Designing an antibody against a rhodanese-like protein

The target is the rhodanese-like domain-containing protein of Malacoplasma iowae.

Target sequence: MKNITWKSVLEKQNKDNVIVDIRDKETFDQLKINNDVINLNKDMIDNNQINLDKSKKYYIYCNRGMKSKEITEKLSKMGYDTSNIEGGYQEYIKNKK

Starting antibody Fv, numbered sequentially along each chain: VH: EVKLEESGGGLVQPGGSMKLSCVASGFNFKDKDMNWVRQSPEKGLDWVAEIDEGFSTPVTHYAESVKGRFTISRDDSKNSVYLQMNNLRPEDTGIYYCTPLSFLKGYWGQGTLVTVSA VL: DVVMTQTPLSLPVSLGDQASISCRSSQSLLLDNGISILHWFLQKPGQSPKLLIYKASDRFSGVPERFSGSGSGTDFTLKISRVEAEDLGVYFCSQVMLLPITFGGGTKLEIK

Here is the predicted structure of the unmutated complex.
Amino acid sequence: MKNITWKSVLEKQNKDNVIVDIRDKETFDQLKINNDVINLNKDMIDNNQINLDKSKKYYIYCNRGMKSKEITEKLSKMGYDTSNIEGGYQEYIKNKK
Amino acid sequence: EVKLEESGGGLVQPGGSMKLSCVASGFNFKDKDMNWVRQSPEKGLDWVAEIDEGFSTPVTHYAESVKGRFTISRDDSKNSVYLQMNNLRPEDTGIYYCTPLSFLKGYWGQGTLVTVSA
Amino acid sequence: DVVMTQTPLSLPVSLGDQASISCRSSQSLLLDNGISILHWFLQKPGQSPKLLIYKASDRFSGVPERFSGSGSGTDFTLKISRVEAEDLGVYFCSQVMLLPITFGGGTKLEIK
């Protein structure tokens, strides 16, 4: 399983390096880190609505950085190129510019 | 309507054990982080534990004062969260609330009283 | 840990008065998007806490307009424009941004 820091992932973010928020839809809509982040919440995952492109790289975060480790591992086993963002949203808040 | 019903409290001697339960309804329980918060006259409101929504294994977090003694768990099929409390101390006395306390919301149950006294 | 400090501890009022309660955090609760993650709760006598304000200034569903929250970063204020009997109780501020979640010591709003 691959891990990455917020500093590194924010420098890489583009159409082929996509940040994924796995928090619930309401939290995503109000507190996503920027407008280019996509949501892959528990309801979507439970219903097999994983509409990701295997040619892209995905960087996964949750609130505390622990749930995203599990999802990163799961998605990697499904053939996606995924990395866990260390510390999740809590770490992003601590390191705001 | 959101409802949270805590139960399982009572009188227990120091060193004893007790399990609290909370049944939730009126929201999408499986998608929410759940917390136990306790209230006493001496300490006021005091966060105890959080259990995150899990995709297979929920992640847990504990206040330092309860680490190693308390275990939070959940059963999404029953819309329930639990708090197993071991090696109880008098300072654990208080009203224990089950709460989906998050950045955008904070519902509280009516609480269940835990009294730890010789 | 983020320390939450409320003042005053007791606030005696007459019905119809304006009331103002202060909360300070030991660390900034401000996010990059300008939102501060600060909650206000009211615990009426014999009841559990109920959410009044989230994101420092947003009223929760069903909360009357006489309640308003303001402030950002480390300094926050809850105001009640005209106190009613149903507003009596203990007010708590809380930060839920970082673990451990922490609460202010409370402000008791009571009739003088």

All structures and binding changes described here are computer predictions, with no laboratory measurement behind them.

Mutant 1. Light-chain I35Y is predicted to bind about as well as the starting antibody, which remains the working design. Isoleucine only grazes target Q30 and L31 from CDR-L1, and the larger tyrosine does no more.

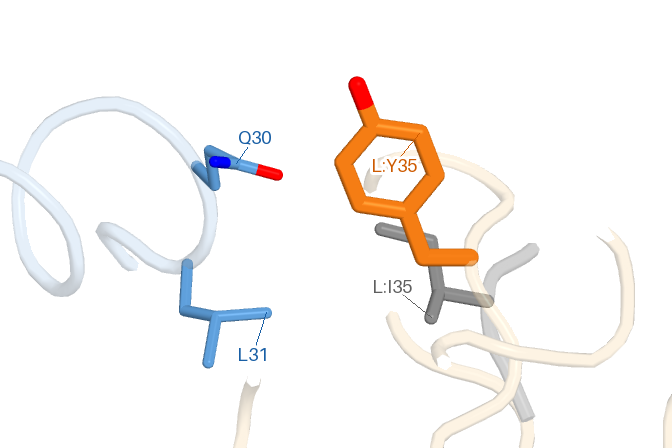
Light-chain I35Y beside target Q30 and L31, with the old side chain gray, the new one orange and target residues blue. In every panel, a dashed line is a polar contact in that particular model; the discussion ignores those that don't recur across predictions.

Mutant 2. Heavy-chain G54I/F55M with light-chain L30V leaves predicted binding essentially unchanged and is not kept. In CDR-H2, heavy-chain I54 gains a backbone hydrogen bond to target K42. Methionine preserves phenylalanine's packing on target K42, K67 and I71 while trading I45 for I22, suggesting that a flexible hydrophobic side chain also fits here. Light-chain position 30 has no steady contact either way.

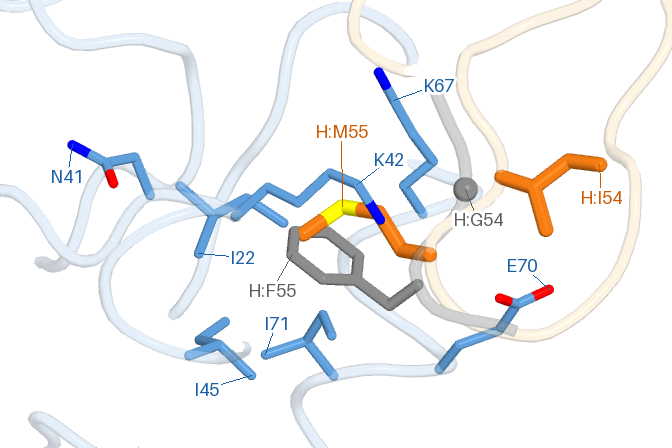
Heavy-chain G54I/F55M near target I22, K42, I45, K67 and I71.

Mutant 3. Heavy-chain D31T/F55H/F103V is predicted to bind worse and is dropped. No reliable pose emerges, so only the old contacts can guide us. Heavy-chain F55 lay against target I45 and I71, and heavy-chain F103 against target L31, Y89 and I93. Polar histidine and small valine may cover these hydrophobic patches poorly, outweighing any relief from moving heavy-chain D31's charge off a site near target D43.

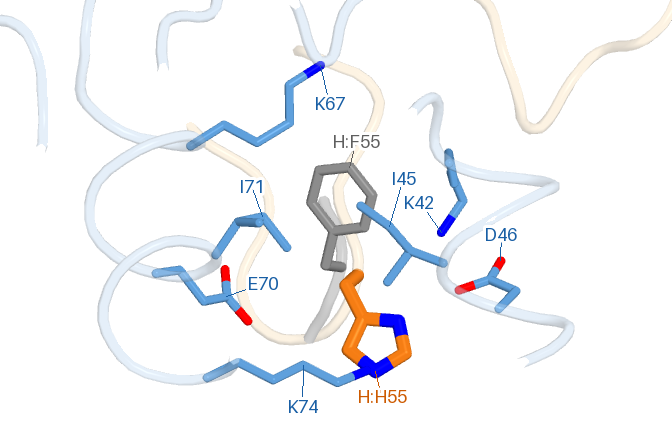
Heavy-chain F55H amid target K42, I45, K67 and I71.

Mutant 4. Heavy-chain K30D/F55Y with light-chain L99H makes no appreciable difference to predicted binding, so the working design stands. Heavy-chain position 30 stays peripheral, and the new tyrosine rests on target E70 and I71. Target R64 gains a hydrogen bond from light-chain H99 and a salt bridge from heavy-chain D52, but neighbouring CDR-L3 contacts disappear, perhaps cancelling the gain.

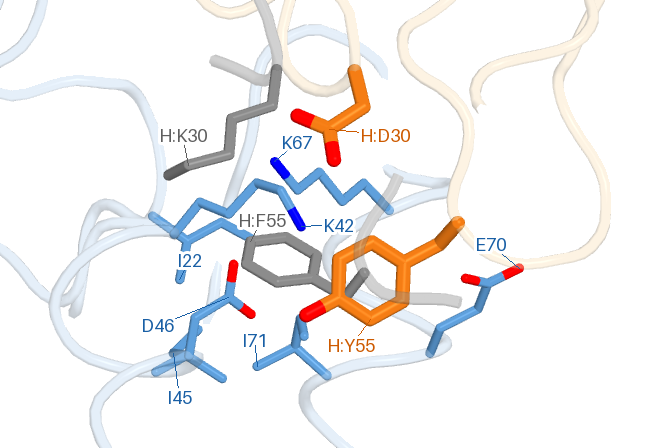
Heavy-chain K30D/F55Y near target K42, D46, E70 and I71.

Mutant 5. With heavy-chain D31E, predicted binding holds level, and the replacement is left behind. The longer CDR-H1 side chain packs on target K42 and hydrogen-bonds to the backbone of target D43. It still brings a negative charge close to that aspartate, which may offset the new contacts.

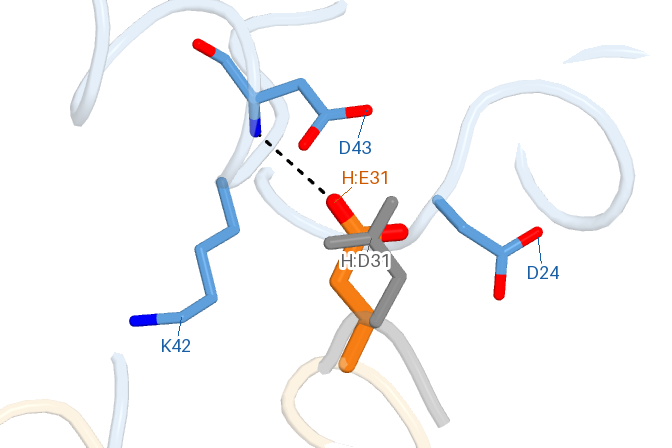
Heavy-chain D31E near target D24, K42 and D43.

Mutant 6. Light-chain I37V is predicted to bind much as before and is not adopted. One carbon shorter, valine loses isoleucine's packing on target L31, and CDR-L3 contacts rearrange. That packing appears dispensable in this design.

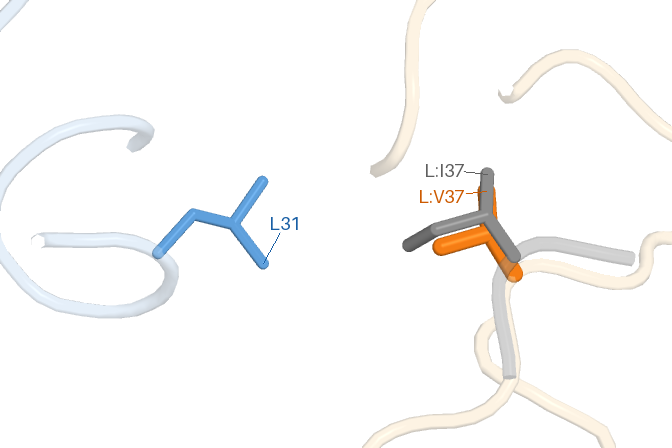
Light-chain I37V opposite target L31.

Mutant 7. Heavy-chain F103M with light-chain M97F also ties with the working design in predicted binding and is set aside. In CDR-H3, methionine retains target L31 and Y89 but lets go of I93. Light-chain position 97 still covers target I93, while its backbone hydrogen bond moves from target R64 to Q90. This surface seems to tolerate exchanges between large hydrophobic residues.

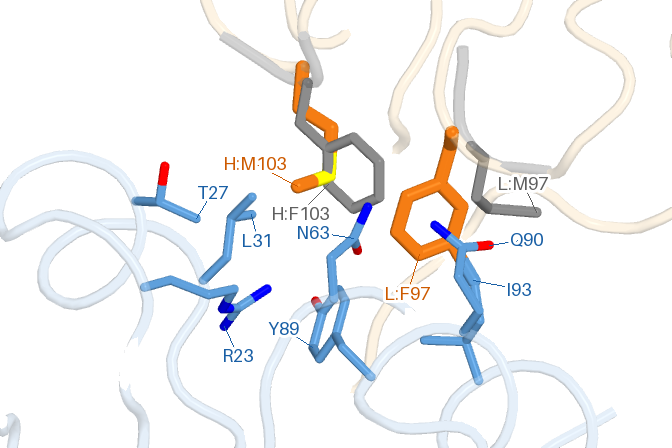
Heavy-chain F103M and light-chain M97F near target L31, Y89, Q90 and I93.

Mutant 8. Heavy-chain D52K is predicted to bind far worse and is discarded. The CDR-H2 aspartate sat against target K67, with target R64 nearby. The mutant has no dependable pose, but repulsion between lysine and these positive residues is a likely explanation.

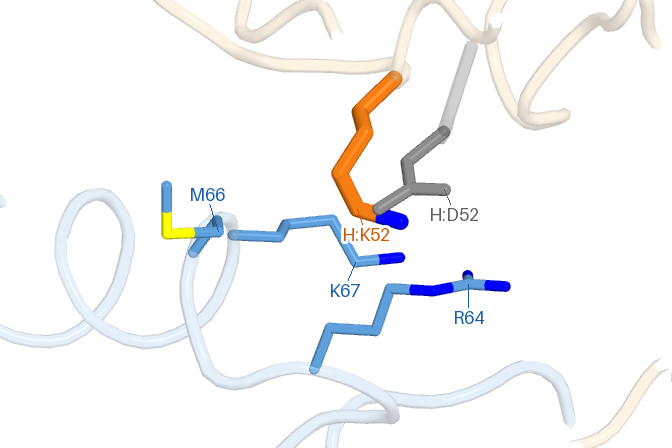
Heavy-chain D52K near target R64, M66 and K67.

Mutant 9. Light-chain F60L/L99M is predicted to bind better and becomes the working design. Position 60, in CDR-L2, has no steady target contact before or after. In CDR-L3, methionine keeps leucine's packing on target R64 and adds a backbone hydrogen bond to target Q90. Light-chain M97 and L30 form backbone bonds to target Q90 and K97, respectively, though some other contacts lapse. The loop may sit more favorably, but neither replacement is tested alone.

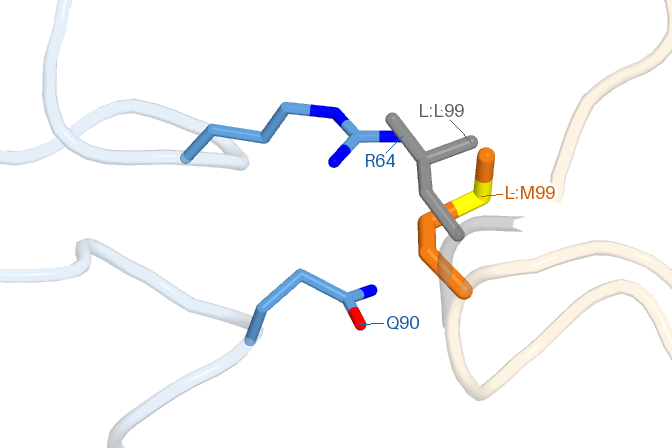
Light-chain L99M beside target R64 and Q90.

Mutant 10. For heavy-chain K32H/T57I with light-chain L30V, the prediction is worse binding, and none is retained. The heavy-chain replacements lose faint contacts with target D24 and E70, acidic residues that should suit lysine and threonine. The light-chain backbone bonds from position 30 to target K97 and from M99 to target Q90 also vanish. L30V was tolerated in mutant 2, before either bond existed.

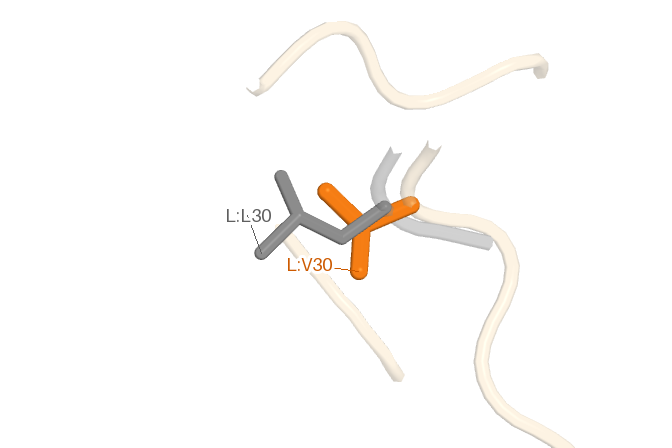
Light-chain L30V, with no target residue close enough to draw.

Mutant 11. Light-chain L29D/L98D is predicted to bind far worse, yields no trustworthy pose and is dropped. Light-chain L29 had no steady target contact, whereas L98 packed on target I93. A charge against that hydrophobic residue could be costly, although the other aspartate might also disturb CDR-L1.

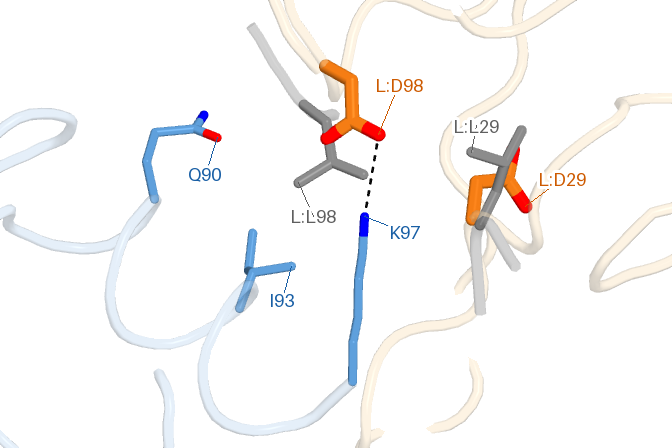
Light-chain L29D/L98D with target Q90, I93 and K97.

Mutant 12. Heavy-chain F55Y with light-chain V96I/L98Y is predicted to bind far better and takes over as the working design. The pose shifts. Light-chain Y98 extends leucine's packing from target I93 to K97, and light-chain I96 now brushes target Q30 and L31. Heavy-chain Y55 keeps only target E70 among phenylalanine's partners. Heavy-chain D52 leaves target K67 for a salt bridge with R64 and a hydrogen bond to N63, while heavy-chain K32 pairs with target E26. The gain may reflect this overall reseating, since F55Y brought no net benefit within mutant 4.

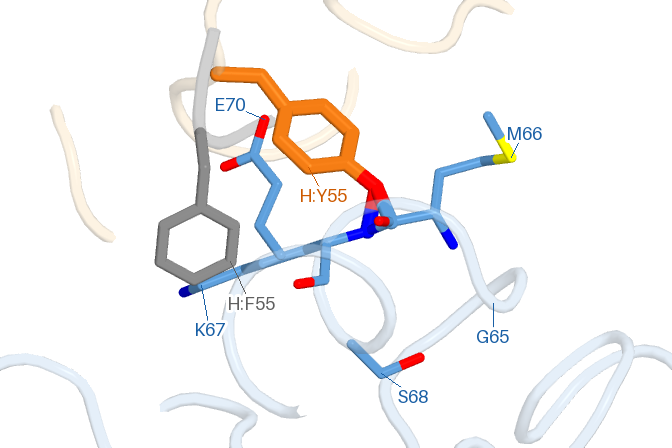
Heavy-chain F55Y near target M66, K67 and E70, with the old binder laid onto the new pose.

Mutant 13. Light-chain I35F is predicted to bind better and is carried forward. Isoleucine now packs on target Q30, and phenylalanine does too, possibly offering a broader face to the glutamine. Tyrosine gave no gain in mutant 1, when this position scarcely reached the target, so either the new pose or the absent hydroxyl could matter.

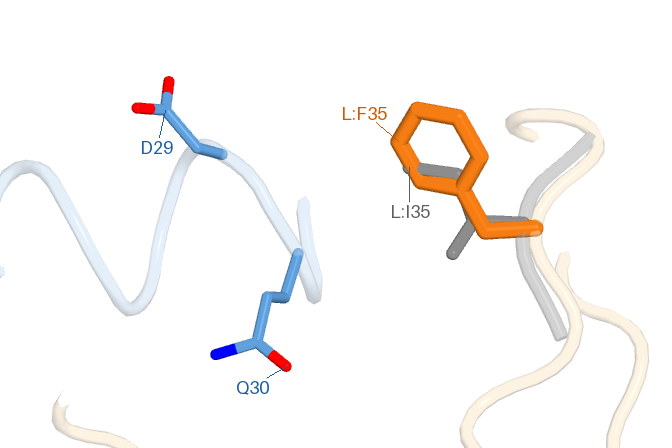
Light-chain I35F beside target D29 and Q30.

Mutant 14. Light-chain M97Q is predicted to bind far worse, so methionine stays. Glutamine loses the packing on target I93, and the backbone hydrogen bond moves from target Y89 to Q90. The pose shifts, and heavy-chain D52 releases target N63 and R64. Because the two side chains are similar in length, lost hydrophobic character is the likely cause.

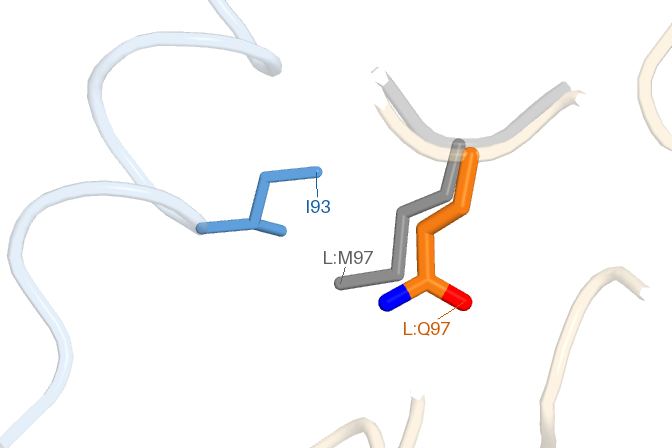
Light-chain M97Q near target I93, with the old binder laid onto the new pose.

Mutant 15. Heavy-chain L101A is predicted to bind better and joins the working design. Neither residue makes steady contact from this CDR-H3 position, so the effect is presumably indirect. Heavy-chain D31 escapes the like charge of target D43 and packs on target D24, while heavy-chain F103 leaves target E26. These changes do not clearly explain the gain.

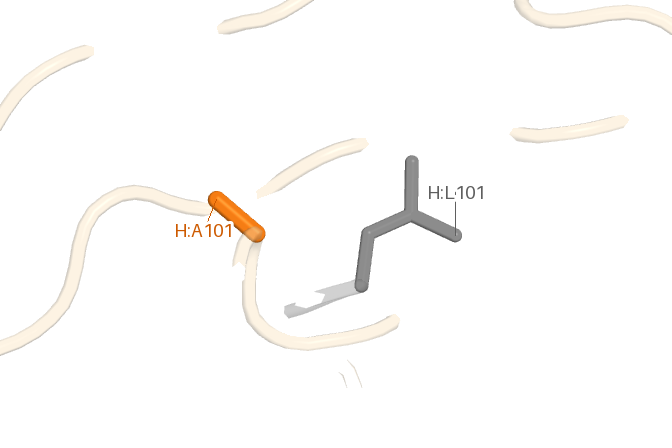
Heavy-chain L101A, with no target residue near enough to show.

Mutant 16. Heavy-chain Y55T/L104F with light-chain D32L is predicted to bind far worse and is rejected. Tyrosine had come to cover target K42, E70 and I71, but threonine reaches only K67, and heavy-chain S56 loses its hydrogen bonds to target E70. Light-chain position 32 gives up a hydrogen bond to target Y92 and a salt bridge with K96, merely packing on N34. Heavy-chain position 104 stays on target E26. Either set of losses could account for the decline.

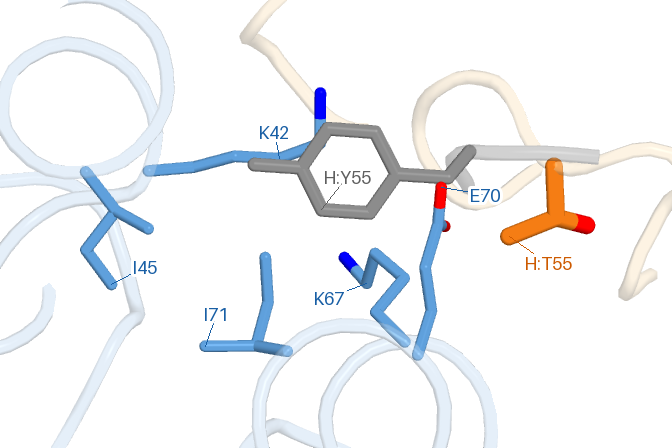
Heavy-chain Y55T near target K42, K67, E70 and I71.

Mutant 17. Heavy-chain D52E with light-chain M97F is predicted to bind far worse, leaving the working design in place. Glutamate keeps the salt bridge with target R64 and adds a hydrogen bond to N63, while phenylalanine preserves methionine's contacts with target Y89 and I93. Elsewhere, like charges meet: heavy-chain K30 approaches target K42, and heavy-chain D31 approaches target D43 and D46. The added bulk may displace the antibody, though the two replacements cannot be separated.

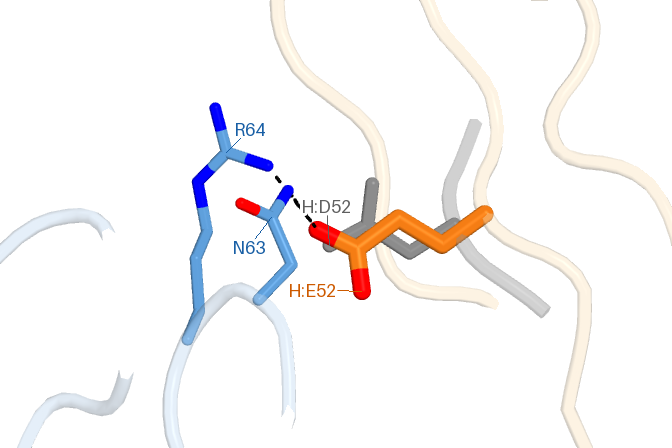
Heavy-chain D52E beside target N63 and R64.

The best design is mutant 15, predicted to bind far better than the start, with a confidently modelled interface. It carries heavy-chain F55Y/L101A and light-chain I35F/F60L/V96I/L98Y/L99M.

Final sequence: VH: EVKLEESGGGLVQPGGSMKLSCVASGFNFKDKDMNWVRQSPEKGLDWVAEIDEGYSTPVTHYAESVKGRFTISRDDSKNSVYLQMNNLRPEDTGIYYCTPASFLKGYWGQGTLVTVSA VL: DVVMTQTPLSLPVSLGDQASISCRSSQSLLLDNGFSILHWFLQKPGQSPKLLIYKASDRLSGVPERFSGSGSGTDFTLKISRVEAEDLGVYFCSQIMYMPITFGGGTKLEIK

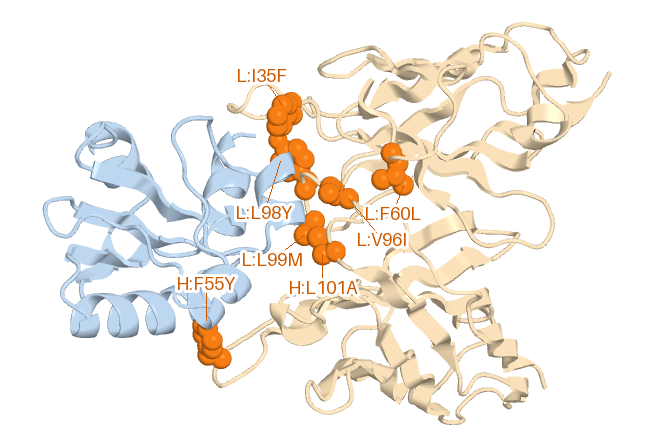
The final complex, with the target pale blue, the binder pale orange and side chains that differ from the start as orange spheres.

For this target, the predictions favor charge matching on the heavy-chain side. Acidic heavy-chain E50 and D52 meet target R64, and heavy-chain E53 meets target K67. Basic heavy-chain K32 pairs with target D24 and E26, and heavy-chain K105 with E26. They also favor a large side chain such as tyrosine at heavy-chain 55 against target K42, E70 and I71, beside a serine that hydrogen-bonds to E70. Just off the interface, alanine is preferred to leucine at heavy-chain 101.

On the light chain, the favored arrangement covers target I93 with methionine at 97 and tyrosine at 98, sets phenylalanine at 35 against target Q30, and keeps aspartate at 32 for target Y92 and K96.

The clearest things to avoid are a positive charge at heavy-chain 52 and a polar replacement at light-chain 97. Evidence from combined replacements also argues against small polar residues at heavy-chain 55, a charge at light-chain 98, and enlarging heavy-chain 52 and light-chain 97 together.